# Shaping a nanobody against a helix-turn-helix protein

A tyrosine on a loop between helices is the landmark of this binding site. The target is a helix-turn-helix protein from Lachnospiraceae, and the binder is a nanobody of 122 residues. All structures and outcomes here are computed, and none has been checked by experiment.

Target sequence: MEESGGTTEKIGERIYKQRKRKRLTQQELADKMYIPKSTISAYENNKVDIKGSVITELSRHLETTPNYLLGYETSNNSFVNEALELLQSIKDEKVQEILIVQIKTITNKLEDTEERRRLHG

Starting nanobody: QVQLVESGGGSAQPGGSLRLSCAVSGSISGIYALGWFRQAPGKQRELVARINVVLEIINYADSVKGRFTISRDNGWNTVYLQSNSLKPEDSAVYYCNVAVYIGLTIRYESYWGQGTQVTVSS

Predicted complex (target, then binder):
């Protein structure tokens, strides 16, 4: 149960896990999405191929991402995960702009340094 | 401000038909879902039929499947309920219910109509 490997787990299982994490019944999720409970059940049991619009709405209501539901990307980089959480907590648009500029400056400088080492030795 | 204009209710004989209409107007950015609920005296309001416009999913109550058809006008904010093979049990106040986007947000808000009476004689 602890292994959330993307290649063997289908989208239905990932939907189920996120619904349970949100402590929602199938009926409650269906009500939030204005669709039948049987439709949610069909998605969770992998009975139908799920349209992209549905994946987007599921992600919104379950507070997860399309990438997670699809099993497309699983980042294990703790630095990136921590940075994402910190950045999401920053709501001031001016602070956001300043941070983005600083990050761009640092990354450009690092790329310049690494390229010089590669070219000269 | 969102406004709902319901029409098409009235009286019918058993086996007859009625076509309900609900037009949505006002300051809306779009329609997420449109549908019909009904409530008979002393009973709880129940879903009759609903279209989730964004997800393209239609839902019918078991009691009306095969007899009622929900549809919408292309490009216009109107939902219809074609109610065929009417039974006395279908007598109720029918309410239009819509979920609409307001402004530029991706959130939607739910609105209800005033209701229209459908009476099928016994």
């Amino acid at each position: 149960m602890e292994e959330s490997g993307g290649t063997t787990e289908k989208i239905g299982e990932r939907i189920y896990k996120q619904r349970k994490r949100k402590r929602l019944t199938q009926q409650e999720l269906a009500d939030k999405m204005y669709i039948p409970k049987s439709t949610i059940s069909a998605y969770e049991n992998n009975k139908v191929d799920i349209k992209g619009s549905v994946i987007t709405e599921l992600s919104r209501h379950l507070e997860t991402t399309p990438n997670y539901l699809l099993g497309y990307e699983t980042s294990n980089n703790s630095f990136v995960n921590e940075a994402l959480e910190l950045l999401q907590s920053i709501k001031d648009e001016k602070v956001q702009e300043i941070l983005i500029v600083q990050i761009k400056t640092i990354t450009n400088k690092l790329e310049d340094t690494e390229e010089r080492r590669r070219l000269h030795g | 401000q969102v406004q709902l204009v319901e029409s098409g209710g009235g009286s019918a004989q058993p086996g007859g038909s009625l076509r309900l209409s609900c037009a949505v107007s006002g300051s809306i950015s779009g329609i997420y879902a449109l549908g019909w609920f009904r409530q008979a005296p002393g009973k709880q309001r129940e879903l009759v039929a609903r279209i989730n416009v964004v997800l393209e999913i239609i839902n019918y109550a078991d009691s009306v499947k095969g007899r009622f058809t929900i549809s919408r006008d292309n490009g216009w904010n109107t939902v219809y309920l074609q109610s065929n093979s009417l039974k006395p049990e279908d007598s109720a106040v029918y309410y239009c219910n819509v979920a609409v986007y307001i402004g530029l947000t991706i959130r939607y808000e739910s609105y209800w109509g005033q209701g229209t009476q459908v009476t099928v004689s016994s």

Residues are numbered sequentially along each chain, without an antibody numbering scheme. The target's loop carries Tyr34, Ile35 and Pro36, with Met33 just before it and a helix bearing Ser53, Val54, Glu57, Arg60 and His61 nearby. At the start, all three of the nanobody's binding loops (CDR1, CDR2 and CDR3) touch Tyr34. Each mutant is made from, and compared with, the working design, meaning the best one so far.

## Arginine in place of Tyr32, phenylalanine in place of Asn52

With arginine in place of Tyr32 in CDR1 and phenylalanine in place of Asn52 in CDR2, the mutant ranks lower and has no reliable pose. Both original residues hydrogen bond to the backbone of target Met33. Tyr32 also lies against the target's Tyr34 and bonds to its Glu57, while Asn52 touches its Ile35. Either loss could be responsible, and neither mutation is kept.

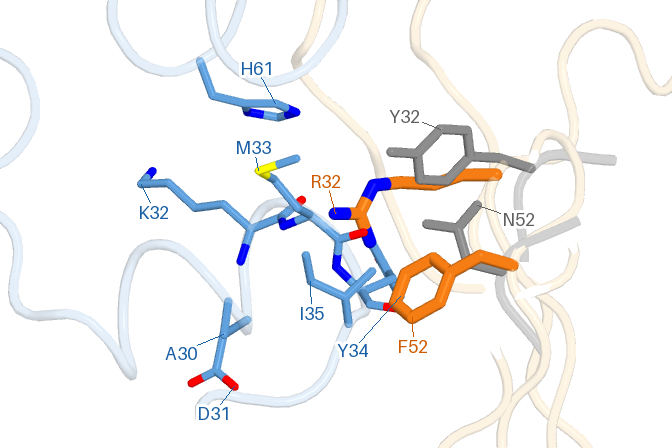
Arginine at 32 and phenylalanine at 52, laid onto the earlier design's pose near target Met33, Tyr34 and Ile35, with old side chains gray, new ones orange and target residues blue. Only one of the repeated predictions is pictured each time, with dashes for its possible hydrogen bonds; the text follows the consensus of the predictions, so the two can differ.

## Isoleucine in place of Ala99

Isoleucine in place of Ala99, in CDR3, gives a better predicted binder. Both side chains touch target Tyr34, but isoleucine offers the ring more nonpolar surface, which probably makes a closer fit.

The surrounding contacts shift too. Binder Asn52 gains a hydrogen bond to the Tyr34 backbone, Ile106 reaches target His61, and Tyr108 trades its bond to the backbone of target Lys32 for one to Glu57. Binder Tyr32 gives up its own bond to Glu57, and Ala33 leaves Tyr34. Ile99 joins the working design.

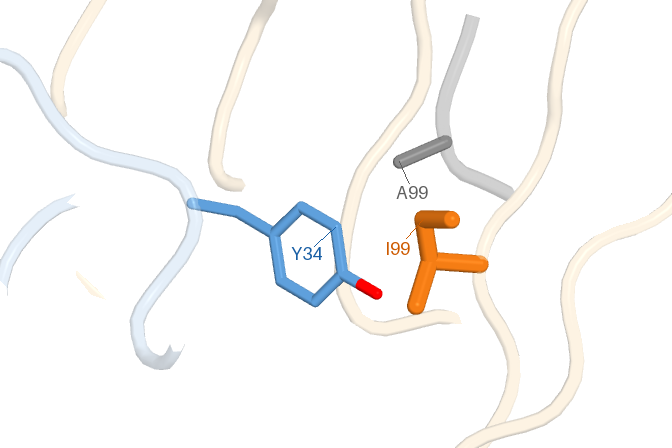
Isoleucine in place of Ala99, beside target Tyr34.

## Tryptophan in place of Tyr32

The modelled interface deteriorates with tryptophan in place of the binder's Tyr32, and the pose becomes uncertain. Tyrosine here rests on target Tyr34 while bonding to the Met33 backbone. Tryptophan is also aromatic, but it is wider and has no hydroxyl, so it probably cannot satisfy both contacts at once. Tyr32 stays.

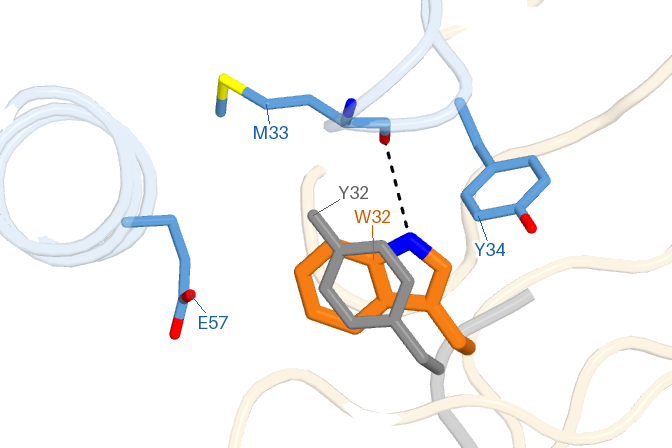
Tryptophan in place of Tyr32, with target Met33, Tyr34 and Glu57.

## Tyrosine in place of Leu55, glutamate in place of Tyr108

A mutant with tyrosine in place of Leu55 and glutamate in place of Tyr108 ranks far lower, with no dependable placement on the target. Leu55, in CDR2, normally nestles against the target's Ser53, Val54 and Glu57, where a rigid ring may be too large. Tyr108, in CDR3, touches the target's Tyr34 and His61 and bonds to Glu57, which could repel a glutamate. The pair does not separate these explanations, and both mutations are dropped.

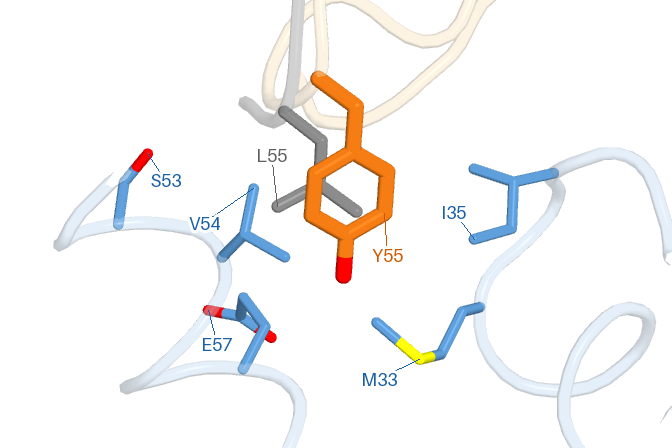
Tyrosine in place of Leu55, among target Met33, Ile35, Ser53, Val54 and Glu57.

## Valine in place of Ile57, threonine in place of Ile106

Valine in place of Ile57, together with threonine in place of Ile106, improves the modelled interface. In CDR2, the shorter valine keeps isoleucine's contacts with target Ile35 and Pro36. In CDR3, threonine still lies against target Arg60 and adds a hydrogen bond to it through the backbone, though the contact with His61 goes. Binder Leu55 now reaches Ile35 and releases its backbone bond to target Lys51.

Smaller side chains may let the loops settle more comfortably, but neither mutation can take the credit alone. Both enter the working design.

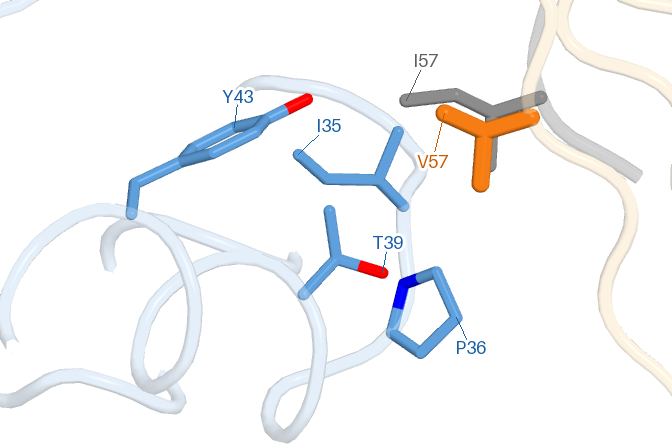
Valine in place of Ile57, near target Ile35, Pro36, Thr39 and Tyr43.

## Arginine in place of Tyr32

On its own, arginine in place of the binder's Tyr32 makes a far poorer predicted binder, for which no trustworthy pose emerges. The tyrosine lies against target Tyr34 and Glu57 and bonds to the Met33 backbone. A positive charge might seem attractive so near a glutamate, but a flexible arginine evidently cannot stand in for the ring. Taken with the tryptophan result, this suggests that the site needs tyrosine's particular shape and hydroxyl, and Tyr32 remains.

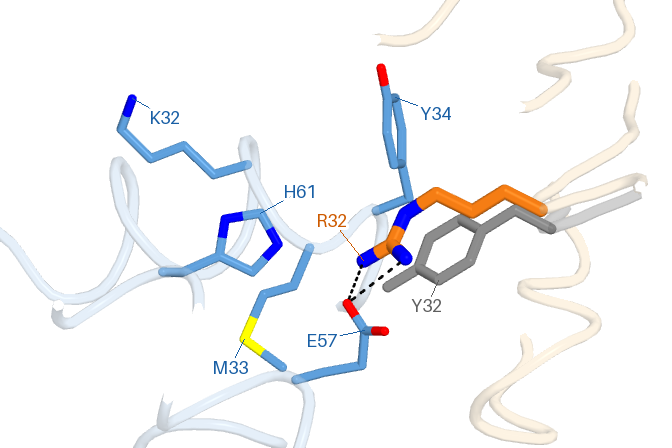
Arginine in place of Tyr32, near target Met33, Tyr34, Glu57 and His61.

## Tyrosine in place of Asn52

Tyrosine in place of the binder's Asn52 ranks far lower and leaves the pose in doubt. The small asparagine bonds to the backbone of target Met33 and Tyr34 and touches Ile35. Tyrosine can form hydrogen bonds too, but its hydroxyl sits at the end of a long, bulky side chain, probably out of position for a backbone so close. Asn52 is retained.

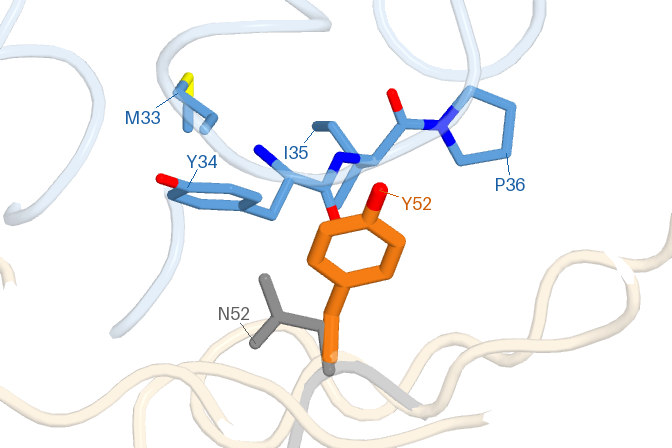
Tyrosine in place of Asn52, laid onto the earlier design's pose beside target Met33, Tyr34, Ile35 and Pro36.

## Leucine in place of Val54

The mutant with leucine in place of the binder's Val54 is a poorer predicted binder. This CDR2 position bonds through its backbone to target Ser53, and leucine preserves that bond while adding contact with target Glu57. Next door, however, binder Leu55 loses touch with target Ile35. Nonpolar contact with a charged residue may be poor compensation for that hydrophobic pairing, and the valine stays.

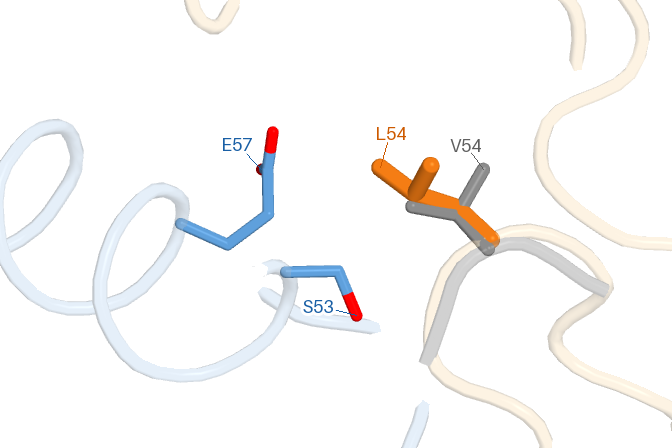
Leucine in place of binder Val54, with target Ser53 and Glu57.

## Leucine in place of Asn52, valine in place of Asn59

Leucine in place of Asn52 and valine in place of Asn59, both in CDR2, make the modelled interface deteriorate sharply, and no convincing pose remains. Leucine is close to asparagine in size, but its side chain cannot bond to the backbone of target Met33 and Tyr34. That fits the other losses at position 52, although removing Asn59 from target Pro36 may also contribute. Both asparagines are kept.

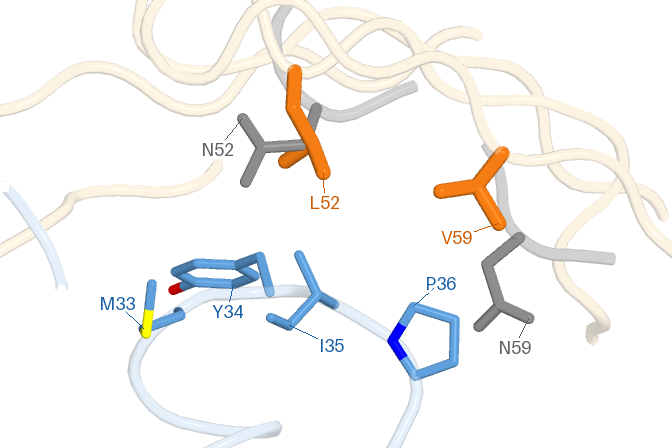
Leucine at 52 and valine at 59, along target Met33, Tyr34, Ile35 and Pro36.

## Phenylalanine in place of Arg50, isoleucine in place of Val57

With phenylalanine in place of Arg50 and isoleucine in place of Val57, the design ranks far lower. Arg50, in CDR2, lies against target Tyr34, whereas phenylalanine makes no lasting contact with the target. Binder Ile57 holds target Ile35 but not Pro36. Binder Asn52 loses its bond to the Tyr34 backbone, although Leu55 recovers its bond to target Lys51.

Isoleucine at 57 was tolerated in the starting design, so suspicion falls on position 50, but the pair cannot settle it. Neither mutation is adopted.

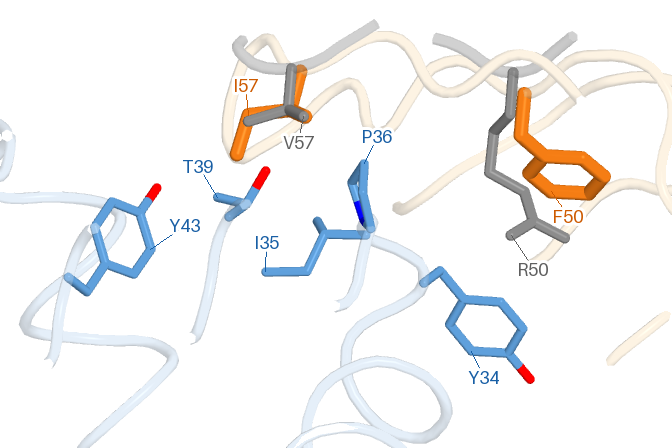
Phenylalanine at 50 and isoleucine at 57, near target Tyr34, Ile35, Pro36 and Thr39.

## Valine in place of Arg50

Valine in place of the binder's Arg50 yields a poorer predicted binder. The short side chain only grazes target Tyr34. As in the mutant carrying phenylalanine here, binder Asn52 loses its bond to the Tyr34 backbone, and this time Leu55 also slips off target Ser53. Arginine's long chain and flat, charged tip suit an aromatic partner and may steady the neighbouring contacts, so the working design is likely better served by the Arg50 it keeps.

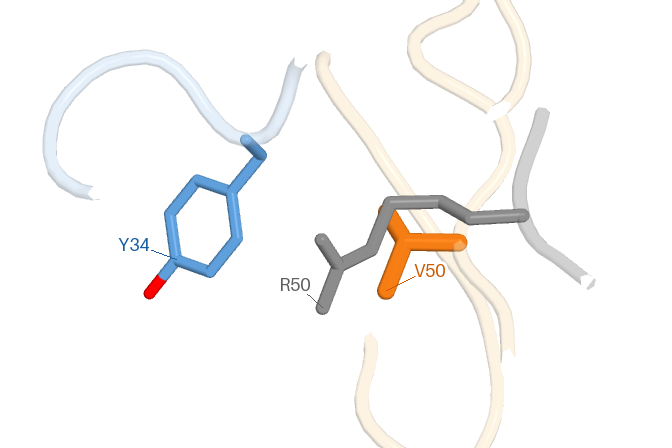
Valine in place of Arg50, beside target Tyr34.

## Isoleucine in place of Thr105

The modelled interface deteriorates when CDR3 has isoleucine in place of Thr105. Threonine only brushes target Arg60, and isoleucine finds no stable partner. So small a change in contacts does not explain the result, though a nonpolar side chain left in water may be a liability. Thr105 stays.

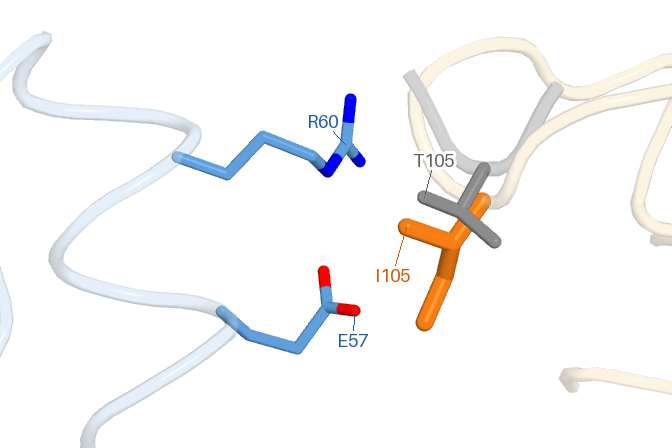
Isoleucine in place of Thr105, near target Glu57 and Arg60.

## Isoleucine in place of Thr105, aspartate in place of Tyr108

Combining isoleucine in place of Thr105 with aspartate in place of Tyr108 gives a mutant that ranks far lower and lacks a reliable pose. In the working design, Tyr108 bonds to target Glu57 and Arg60 and lies against the arginine. Isoleucine at 105 alone did less harm, so aspartate probably adds the rest: it is short, lacks the ring and brings negative charge toward Glu57. Both mutations are discarded.

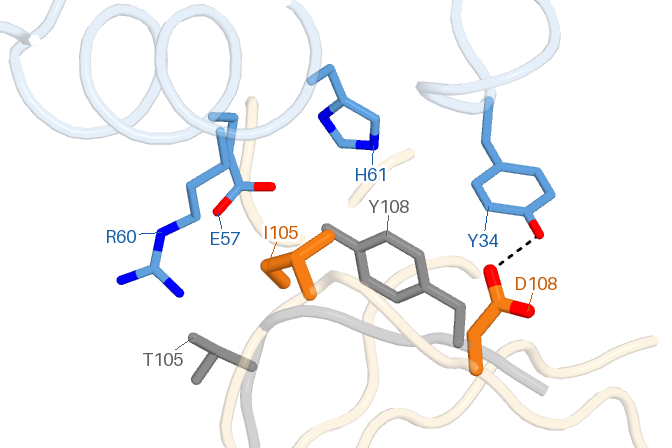
Isoleucine at 105 and aspartate at 108, with target Tyr34, Glu57, Arg60 and His61.

## Alanine in place of Ile99, isoleucine in place of Thr106

Alanine in place of Ile99 and isoleucine in place of Thr106 produce a much poorer predicted binder with an unresolved pose. These reversions shrink the side chain against target Tyr34 and alter the residue whose backbone bonds to target Arg60. The starting design held a pose with both original residues, so the contacts do not fully explain the size of the drop. Ile99 and Thr106 remain.

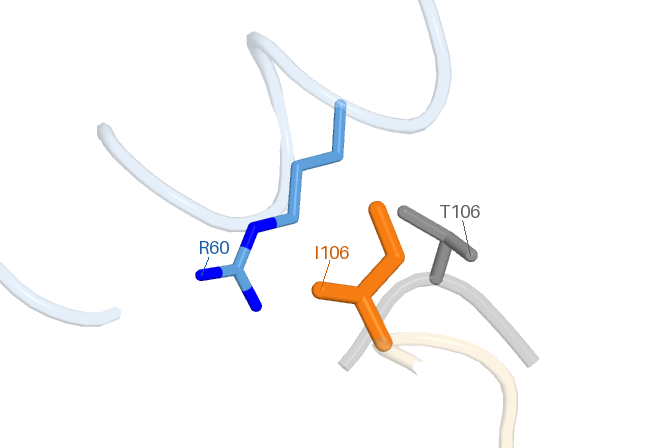
Isoleucine in place of Thr106, beside target Arg60.

## Isoleucine in place of Leu55

Isoleucine in place of the binder's Leu55 leaves the ranking about the same. It keeps leucine's contacts with the target's nonpolar Met33, Ile35 and Val54 and loses those with the polar Ser53 and Glu57. The hydrophobic contacts thus seem to matter most, and either isomer can supply them. The working design keeps leucine.

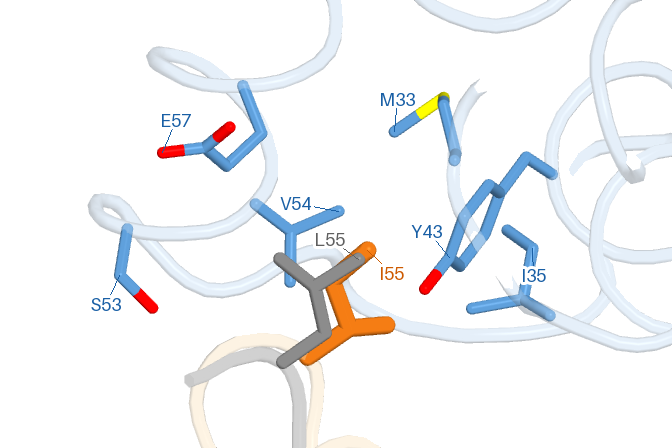
Isoleucine in place of Leu55, among target Met33, Ile35, Ser53, Val54 and Glu57.

## Histidine in place of Val57

With histidine in place of the binder's Val57, the mutant ranks lower. Histidine still touches target Pro36 and forms a new hydrogen bond to Thr39, but it abandons Ile35, and binder Leu55 loses contact with target Ser53. The added bond apparently does not repay the lost nonpolar packing, and Val57 stays.

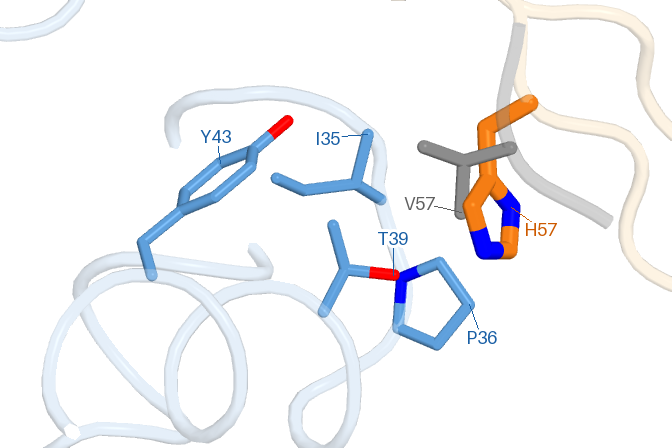
Histidine in place of Val57, near target Ile35, Pro36, Thr39 and Tyr43.

## Glutamine in place of Tyr101

Glutamine in place of Tyr101, in CDR3, improves the modelled interface greatly. The tyrosine hardly reaches target Glu57, whereas glutamine forms a hydrogen bond to it, as befits a flexible amide beside a carboxylate. Binder Leu104 now lies against target Arg60 and bonds to it through the backbone, and binder Val57 reaches target Thr39. Some of the gain may therefore come from CDR3 settling closer to the helix. Gln101 is carried forward.

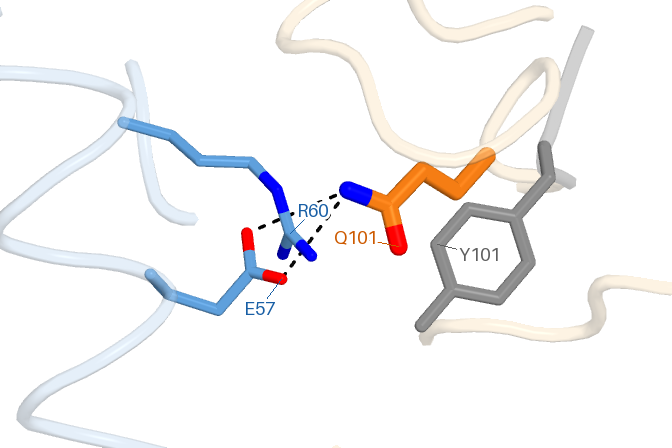
Glutamine in place of Tyr101, with target Glu57 and Arg60.

## The final design

The best design carries Val57, Ile99, Gln101 and Thr106. It ranks far higher than the starting nanobody, and its interface is predicted with confidence.

Final nanobody: QVQLVESGGGSAQPGGSLRLSCAVSGSISGIYALGWFRQAPGKQRELVARINVVLEVINYADSVKGRFTISRDNGWNTVYLQSNSLKPEDSAVYYCNVIVQIGLTTRYESYWGQGTQVTVSS

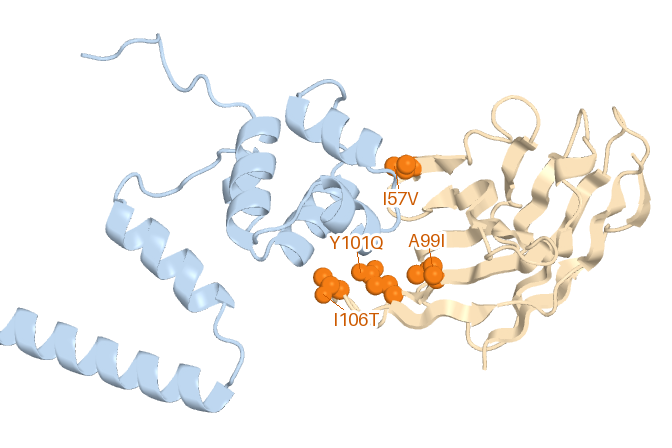
The whole final complex, with the target pale blue, the binder pale orange and the side chains that differ from the start as orange spheres.

## What this target wants from a binder

The predictions favor enclosing target Tyr34 with the binder's Tyr32, Arg50, Ile99 and Tyr108, while the small, polar Asn52 bonds to the backbone of the target's Met33 and Tyr34. The nonpolar patch around target Ile35 and Pro36 suits modest aliphatic side chains: leucine or isoleucine at binder position 55 and valine at 57.

Along the target's helix, the favored partners are largely polar. Binder Gln101 bonds to Glu57, Leu104 and Thr106 meet Arg60, and Tyr108 bonds to His61. Binder Glu56 forms a salt bridge with target Lys51, though its importance is untested.

The predictions disfavor replacing the binder's Tyr32, Arg50 or Asn52, putting leucine at 54 or isoleucine at 105, and probably placing an acid at 108. Above all, they weigh against gaining a new contact at the cost of packing on target Tyr34 or Ile35.